Student: The target is an HTH TetR-type domain-containing protein from Actinomycetota, possibly just one domain of it, and the binder is a 63-residue minibinder.

Target: MQTGFRILAEEGVKALTIDRLCRKLGVTKGSFYWHFSDMKAYRRALADTFAAVRDEDRGDFAELATLPPRERLSRMMTSLVGPRHWMLERAMREWARSEDTVAAAVRASDRRVLEAVRQVFLDDGFDADDADMRANATFAAGIGFLHLAGSRPSPRAVGRREQFLDVMLRH

Starting binder: SKEELEERLEYAKRFIDYIIKVFKRYPKKRGNKELSPKQRELFIEVLKIAIDIKEEIEEELKA

Predicted structure:
């Protein structure tokens, strides 16, 4: 699954072919067909993997609820750029540009993340309108930092992210 | 890595655009036509961070 997400993120959906996938994995086409009936089945498996990771993320965000607001936001943003999620998020957002059903799935998942971020600001004592504004700005910044930083953000990139969170949480 | 830097520059521009859109939308959502002084300070600080990121990428493209 990781190789498919990497091809999507780096080269786009048109580059996700059986030949390309098998070459990067070092396996034969026969080995591919042992696991998947066709490339359509493989793409379906990628989408299922994305859904499973997002369900796990919701569970992980719930465990953060007892942490201070800044640490909650920092951990939410860190999860987006970690090795596990970085390639997945880039790949799915790239695929969404060319496939309406993927775009709808990404938007639905984004709404759930946005609500978790909004709750952090509500818990920190911001009123509903202020929390909503800050949550939307923070979510947009998280997507921006994902695309700007790569899979292992530099100390400067981490510093920029933390500076942003300090600003967003300032009363 | 010129292509990578050009891609990052495009995302930095989109980040600036998103920040502007977020702060323009919320006064109207509340029925207000402008940001409060506190919201304006927030917008200015956030926009400065976004612009600094874009300028850093532009400097790297010149090197």
């Amino acid at each position: 699954m990781q190789t498919g997400f990497r091809i999507l993120a780096e080269e786009g959906v048109k580059a996700l072919t059986i030949d390309r996938l098998c070459r990067k994995l070092g396996v034969t086409k026969g080995s591919f067909y042992w696991h998947f009936s066709d490339m359509k089945a493989y793409r379906r498996a990628l989408a299922d993997t994305f859904a499973a990771v997002r369900d796990e993320d919701r569970g992980d965000f719930a465990e953060l609820a007892t942490l201070p607001p800044r640490e909650r936001l920092s951990r939410m943003m860190t999860s987006l750029v970690g090795p596990r999620h970085w390639m997945l998020e880039r790949a799915m957002r790239e695929w969404a540009r060319s496939e309406d059903t993927v775009a709808a799935a990404v938007r639905a998942s984004d709404r759930r993340v946005l609500e978790a971020v909004r709750q952090v600001f509500l818990d920190d004592g911001f009123d509903a309108d202020d929390a909503d504004m800050r949550a939307n700005a923070t979510f947009a910044a998280g997507i921006g930092f994902l695309h700007l930083a790569g899979s292992r953000p530099s100390p400067r990139a981490v510093g920029r992210r933390e500076q942003f969170l300090d600003v967003m949480l300032r009363h | 890595s010129k292509e990578e830097l050009e891609e990052r520059l495009e995302y930095a521009k989109r980040f600036i655009d998103y920040i502007i859109k977020v702060f323009k939308r919320y006064p109207k959502k509340r029925g207000n036509k402008e940001l409060s002084p506190k919201q304006r300070e927030l917008f200015i600080e956030v926009l400065k961070i976004a612009i600094d990121i874009k300028e850093e990428i532009e400097e790297e493209l010149k090197a």

Where do they meet?

Tutor: The binder's two helices lie against a mostly helical site. It includes a largely nonpolar stretch from target M133 to L148, joined by F164, V167 and M168, with charged residues such as D129, R160 and R170 around it. All the structures and binding effects here are predictions from modelled interfaces, not measurements.

Student: If you tried Y26F and R30K in the binder's first helix, what would you anticipate?

Tutor: Essentially no change in predicted binding. F26 gives up tyrosine's hydrogen bond to target D132 but stays against D132 and M133. K30 keeps the salt bridge to target D129 and adds one to D132. The starting design remains the running best.

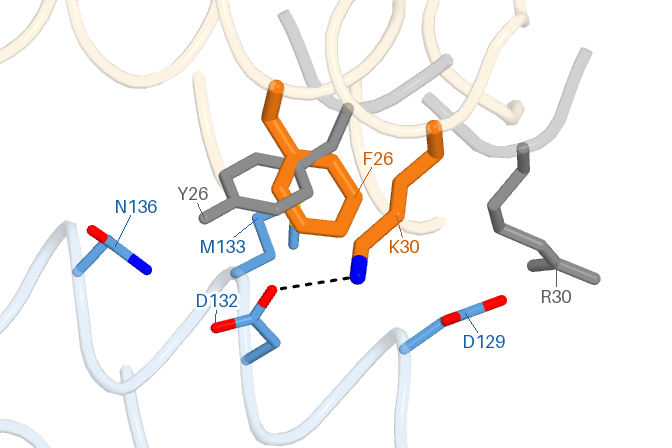
Y26F and R30K beside target D129, D132, M133 and N136, with old side chains gray, new ones orange and target residues blue. Each close-up shows one of several predicted models, with close polar atoms joined by dashes; the text counts only contacts that most of the models share.

Student: Gain, loss or no change from R8K in the first helix and V46A in the second?

Tutor: A predicted gain, and both carry forward. K8, like the arginine, only grazes target L148. A46 loses target M168 but keeps F164, which binder F15 and I19 now also reach. The smaller side chain may let the helices settle closer, though neither change is tested alone.

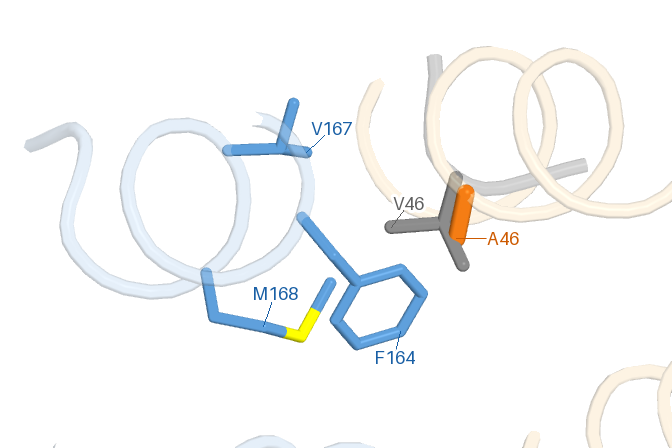
V46A with target F164, V167 and M168.

Student: How does a mutant with I16A, V22F and K29R, all in the first helix, bind compared with the running best?

Tutor: More weakly, in the prediction. V22 rests against target N136 and A137, whereas F22 retains only N136, so the ring may be too bulky there. R29 gains a salt bridge to target D132, and position 16 has no lasting contact either way.

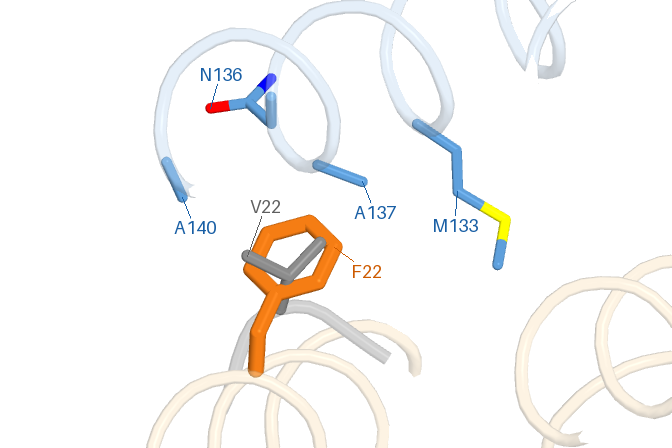
V22F with target M133, N136, A137 and A140.

Student: Could you help me understand how F15Y with R30K affects recognition of the target?

Tutor: Predicted recognition suffers. F15 sits among target A141, G144, F145 and F164. Y15 keeps the first two and reaches L148, but loses both aromatic partners, perhaps because its hydroxyl suits that nonpolar spot poorly. K30 preserves the salt bridge to target D129.

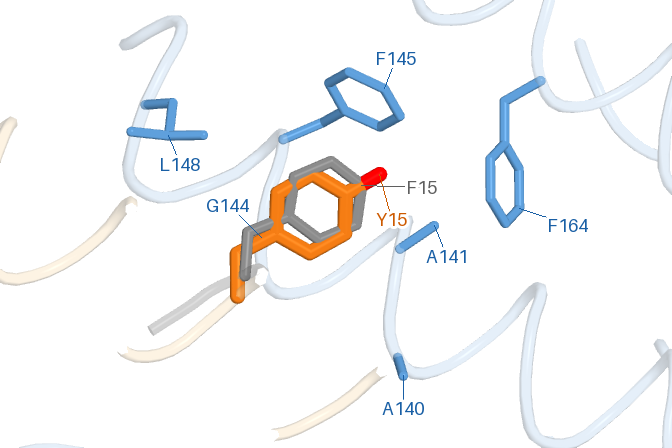
F15Y with target A140, A141, G144, F145, L148 and F164.

Student: Where does F15Y with E45D and A50F, both in the second helix, land relative to the running best?

Tutor: Above it in the prediction, so all three are kept. A50 has no stable contact, but F50 nestles among target A141, F145, L148 and F164. Y15 moves over to target I143, G144 and H147, hydrogen bonding to the histidine. D45 preserves the salt bridge to target R170. Plausibly F50 fills the space that tyrosine leaves, which would explain why F15Y fares differently here.

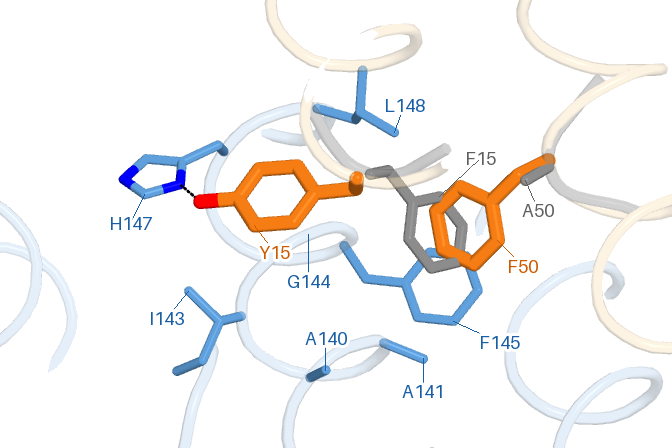
F15Y and A50F with target A140, A141, I143, G144, F145, H147 and L148.

Student: How would you describe the impact of A12I and R14E in the first helix, with L42F in the second?

Tutor: Strongly negative, by prediction. L42 fits against target R134, V167 and M168, and F42 keeps these and adds M133. I12 loses a faint contact with target L148, while E14 removes a positive charge near target R97. The contacts don't explain so large a drop, although crowding by the larger side chains is possible.

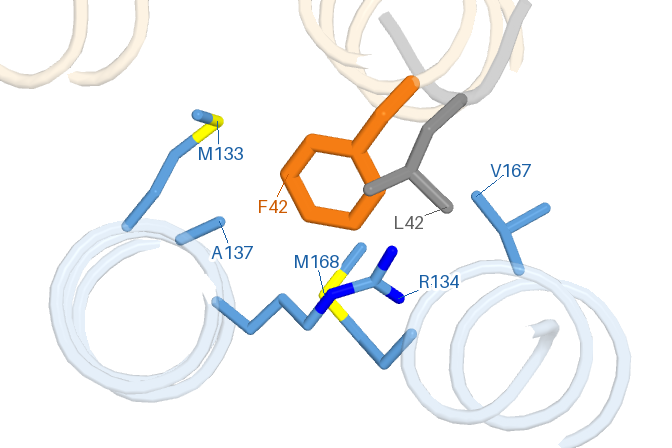
L42F with target M133, R134, A137, V167 and M168.

Student: What would you anticipate from E7R, early in the first helix, with R30K and the second-helix change E41K?

Tutor: Essentially unchanged predicted binding, so the running best stands. R7 only brushes target E10, and position 41 stays at the fringe of target R170. K30 shifts the salt bridge from target D129 to D127, possibly an even trade.

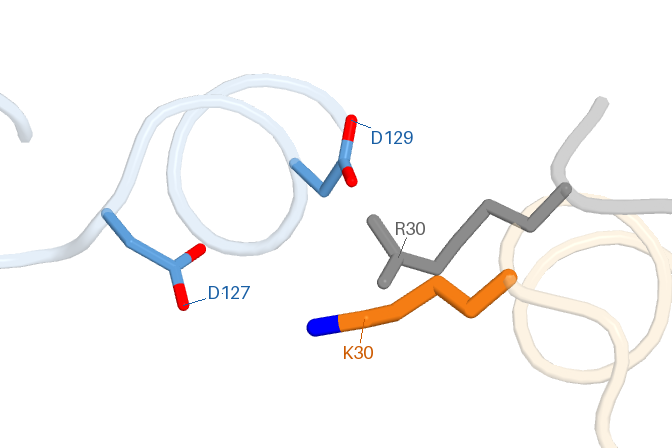
R30K with target D127 and D129.

Student: Gain, loss or no change from K8L with E56Q, late in the second helix?

Tutor: A large predicted loss. E56 forms salt bridges with target R156 and R160, while neutral Q56 manages only a hydrogen bond to R160. L8 touches target L148 as the lysine does. Losing the acid beside those arginines is the likelier cause, but K8L may contribute.

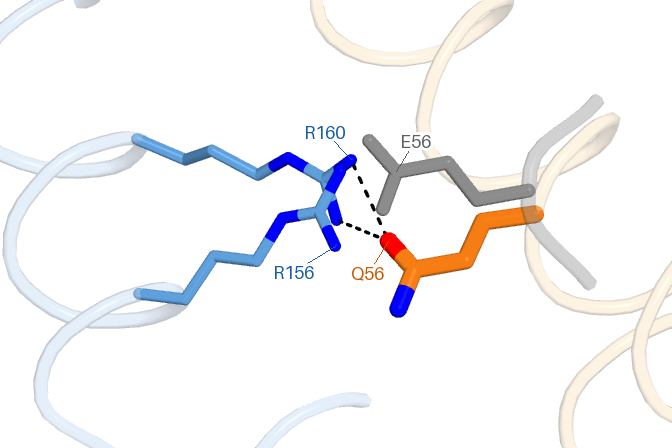
E56Q with target R156 and R160.

Student: How does the mutant with E7R, E41K and the first-helix change R25D bind?

Tutor: It is predicted to bind about as the running best does, and is not kept. R7 and K41 put positive charges near target R90 and R170 respectively, with no evident net penalty. Position 25 stays clear of the target.

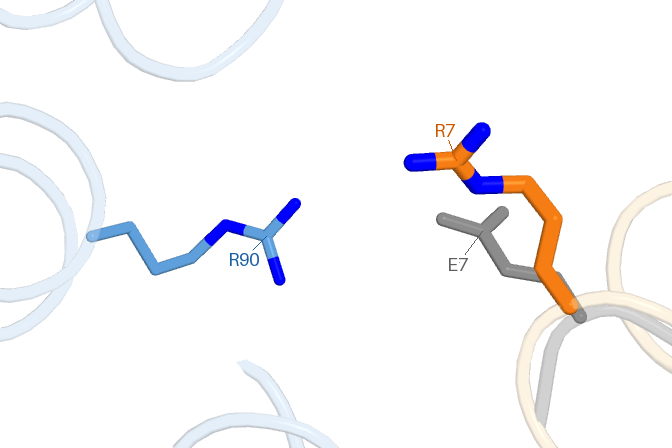
E7R with target R90.

Student: What happens to recognition with L35F in the loop, plus D52N and E56Y in the second helix?

Tutor: It suffers in the prediction. F35 makes fuller contact with target M133, but N52 loses a slight touch on target R160. Y56 leans against target R156 without either of glutamate's salt bridges, which again suggests that this spot favors a negative charge.

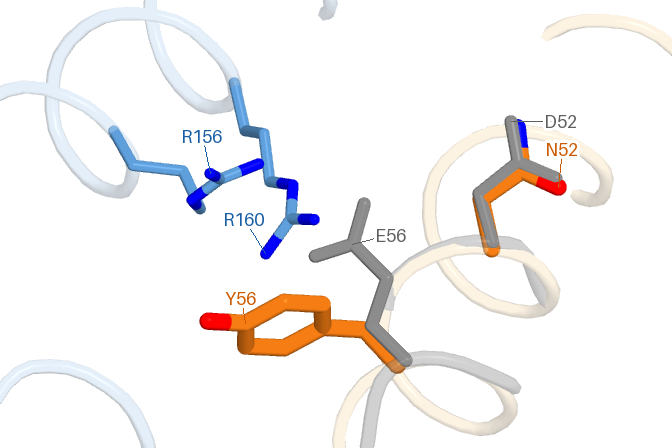
E56Y and D52N with target R156 and R160.

Student: Where does R14P with E41R and F50E land?

Tutor: Far below the running best in the prediction. No reliable bound arrangement emerges, so the new contacts are unknown. Glutamate would put a charge where F50 meets target A141, F145, L148 and F164, and proline could disrupt the first helix. Either might be enough.

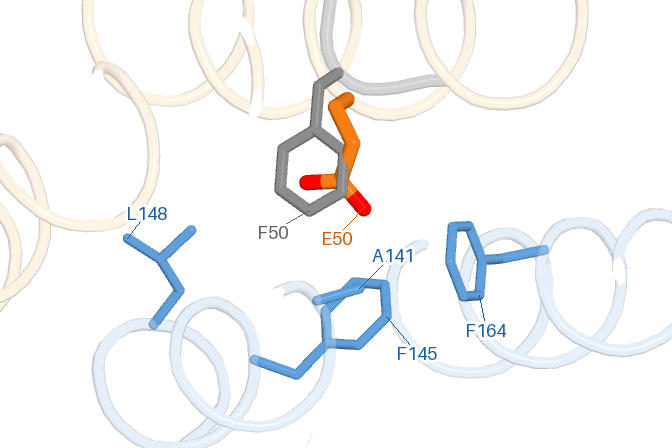
F50E with target A141, F145, L148 and F164.

Student: What is the impact of E7R with K21Q in the first helix and K38A in the second?

Tutor: Positive, by prediction, and this becomes the running best. R7 now lies against target R90 despite their like charges. Position 21 remains out of contact, and A38 gives up lysine's hydrogen bond to the backbone of target H171. Binder Y15 shifts toward target A137, A141 and F164. The cause is unclear, since earlier mutants with E7R come out level, one with a similar Y15 shift.

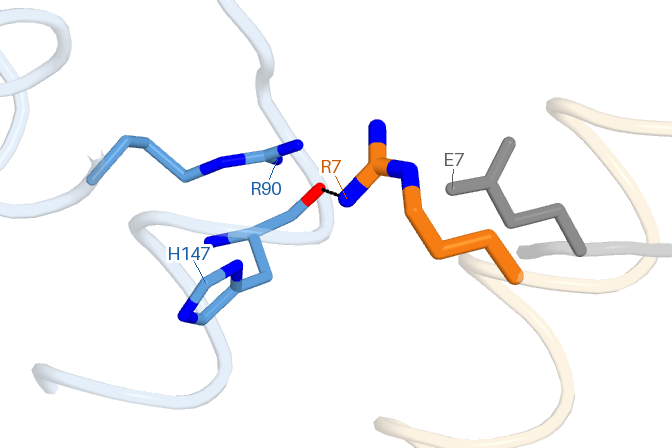
E7R with target R90 and H147.

Student: If you tried Y11K and R30K in the first helix, with K33E in the loop, what would you anticipate?

Tutor: A predicted decline. Y11 lies against target H147, whereas K11 loses that contact and brings its charge near target R90. E33 forfeits a salt bridge to target D129, although K30 now touches that residue. Either loss could matter.

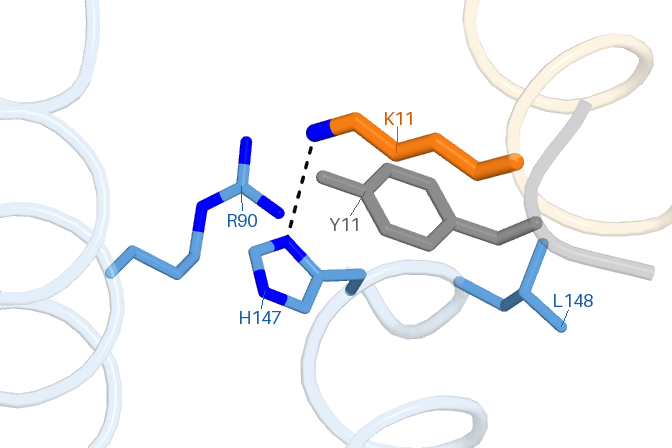
Y11K with target R90, H147 and L148.

Student: Gain, loss or no change from K8M, Y11R and A46I?

Tutor: A large predicted loss. M8 cannot make lysine's hydrogen bond to the backbone of target L148, and R11 replaces the ring beside target H147. I46 adds target M168 to its F164 contact, but the whole binder shifts. Extra bulk at 46 may push it out of place, though all three changes are suspects.

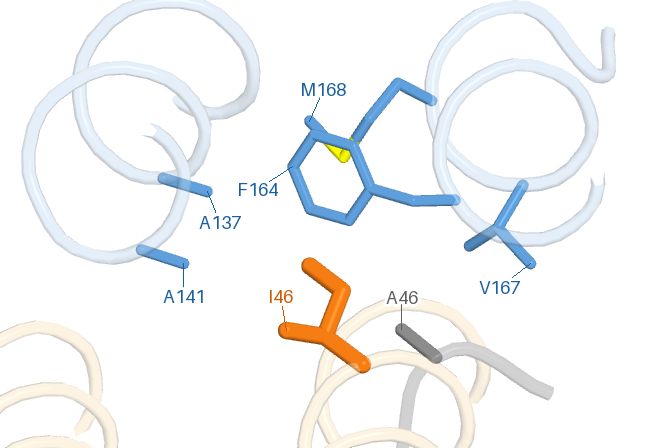
A46I with target A137, A141, F164, V167 and M168.

Student: How does Y11K with R25D bind compared with the running best?

Tutor: More weakly, according to the prediction. K11 again leaves target H147 and approaches R90. Position 25 has no contact before or after, and R25D appears earlier in a neutral mutant, so losing the tyrosine is the more likely explanation.

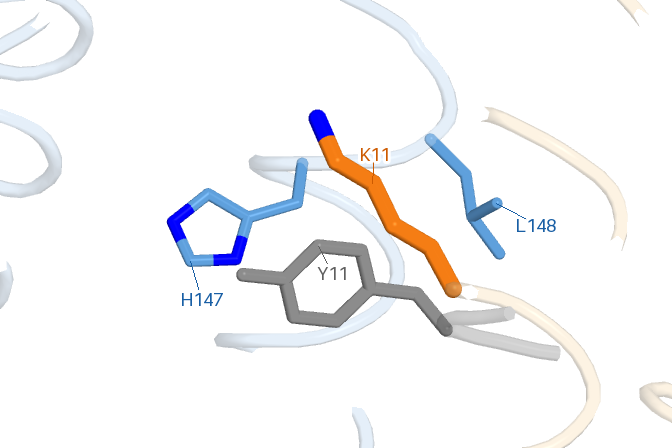
Y11K with target H147 and L148.

Student: Could you explain how R30K with Q39F, in the second helix, affects recognition?

Tutor: Predicted recognition suffers badly. F39 still touches target M133 but loses glutamine's hydrogen bond to D130, and binder Y18 comes away from target A137. K30 gains a salt bridge to target D129. Since R30K also occurs in neutral mutants, I suspect the nonpolar ring at this acidic edge.

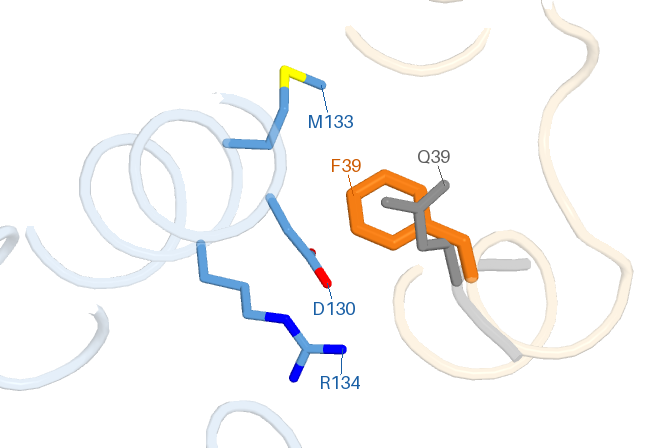
Q39F with target D130, M133 and R134.

Student: Where does K8Y with A46I land?

Tutor: Far below the running best, as modelled. Y8 touches target H147 and L148 but lacks lysine's backbone hydrogen bond. I46 reaches target V167 and M168 as well as F164, yet binder I49 loses F164 and binder F50 loses L148. That fits isoleucine acting as a wedge, although both mutants with A46I also replace K8.

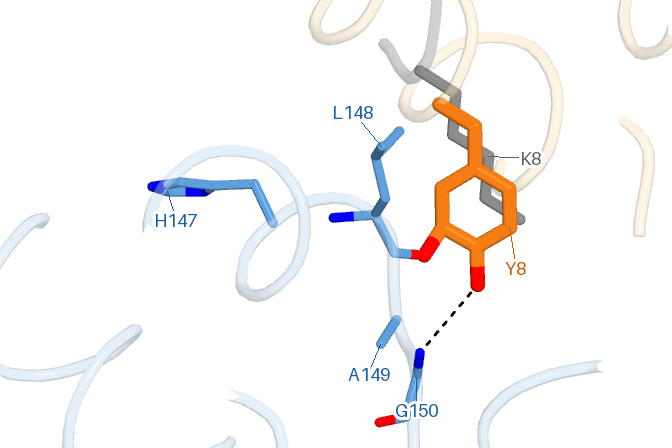
K8Y with target H147, L148, A149 and G150.

Student: How would you describe the impact of Y18K and P27V in the first helix?

Tutor: Positive in the prediction, and both carry forward. Y18 touches target A137 and A140 and hydrogen bonds to the A137 backbone, while K18 merely skims A140. Binder Y15 returns to target I143, G144 and H147. Position 27 stays off the target. The contacts offer no clear explanation, but replacing proline may steady the helix.

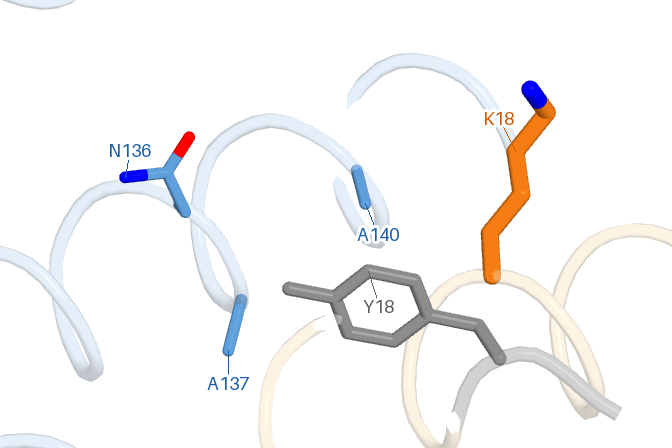
Y18K with target N136, A137 and A140.

Student: What would you anticipate from Y11H with Y26V?

Tutor: A steep predicted decline. H11 still meets target H147, but V26 keeps only M133 of tyrosine's partners, losing D129. Binder K8 also loses its hydrogen bond to the target L148 backbone. Both replacements are smaller and may cover the surface less well, but their effects can't be separated.

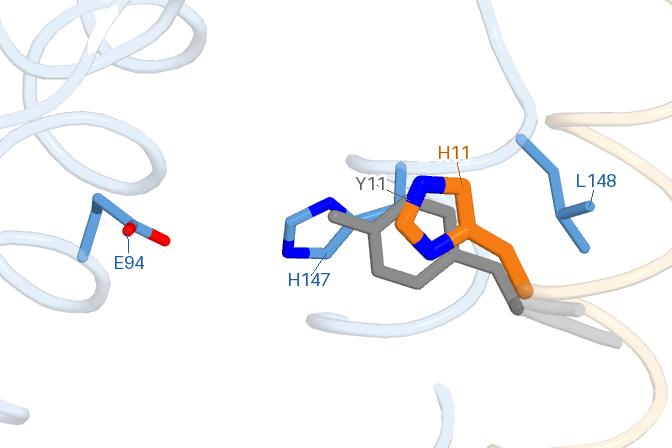
Y11H with target E94, H147 and L148.

Student: Which design is best overall?

Tutor: The one carrying E7R, R8K, F15Y, Y18K, K21Q, P27V, K38A, E45D, V46A and A50F. Its modelled interface is confident, and it is predicted to bind far better than the start.

Final binder: SKEELERKLEYAKRYIDKIIQVFKRYVKKRGNKELSPAQRELFIDALKIFIDIKEEIEEELKA

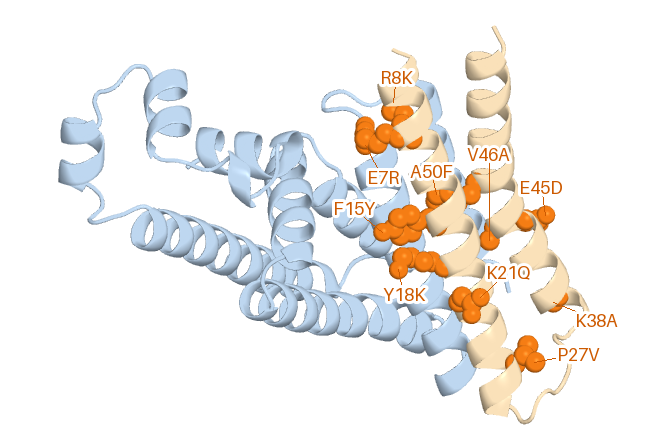
The whole final complex, with the target pale blue, the binder pale orange and side chains that differ from the start as orange spheres.

Student: So what does this target want from a binder?

Tutor: Because the changes come in groups, each preference is an inference. At the center, the predictions favor a large nonpolar ring at binder position 50, against target A141, F145, L148 and F164, with a small alanine nearby at 46. Aliphatic side chains at binder 19, 22, 42, 49 and 53 complete the nonpolar face. Tyrosines at 11 and 15 suit target H147, the latter when F50 is present, and an aromatic residue at 26 covers target M133.

Around the rim, the predictions favor acids at binder 56, facing target R156 and R160, and at 45, facing R170. They also favor lysine at 8 for the target L148 backbone, glutamine at 39 near target D130, and a basic residue near target D129.

They argue against extra bulk at binder 22, 42 and 46, a charge at 50, replacing Y11 or removing the acid at 56. Proline within the helices also looks best avoided.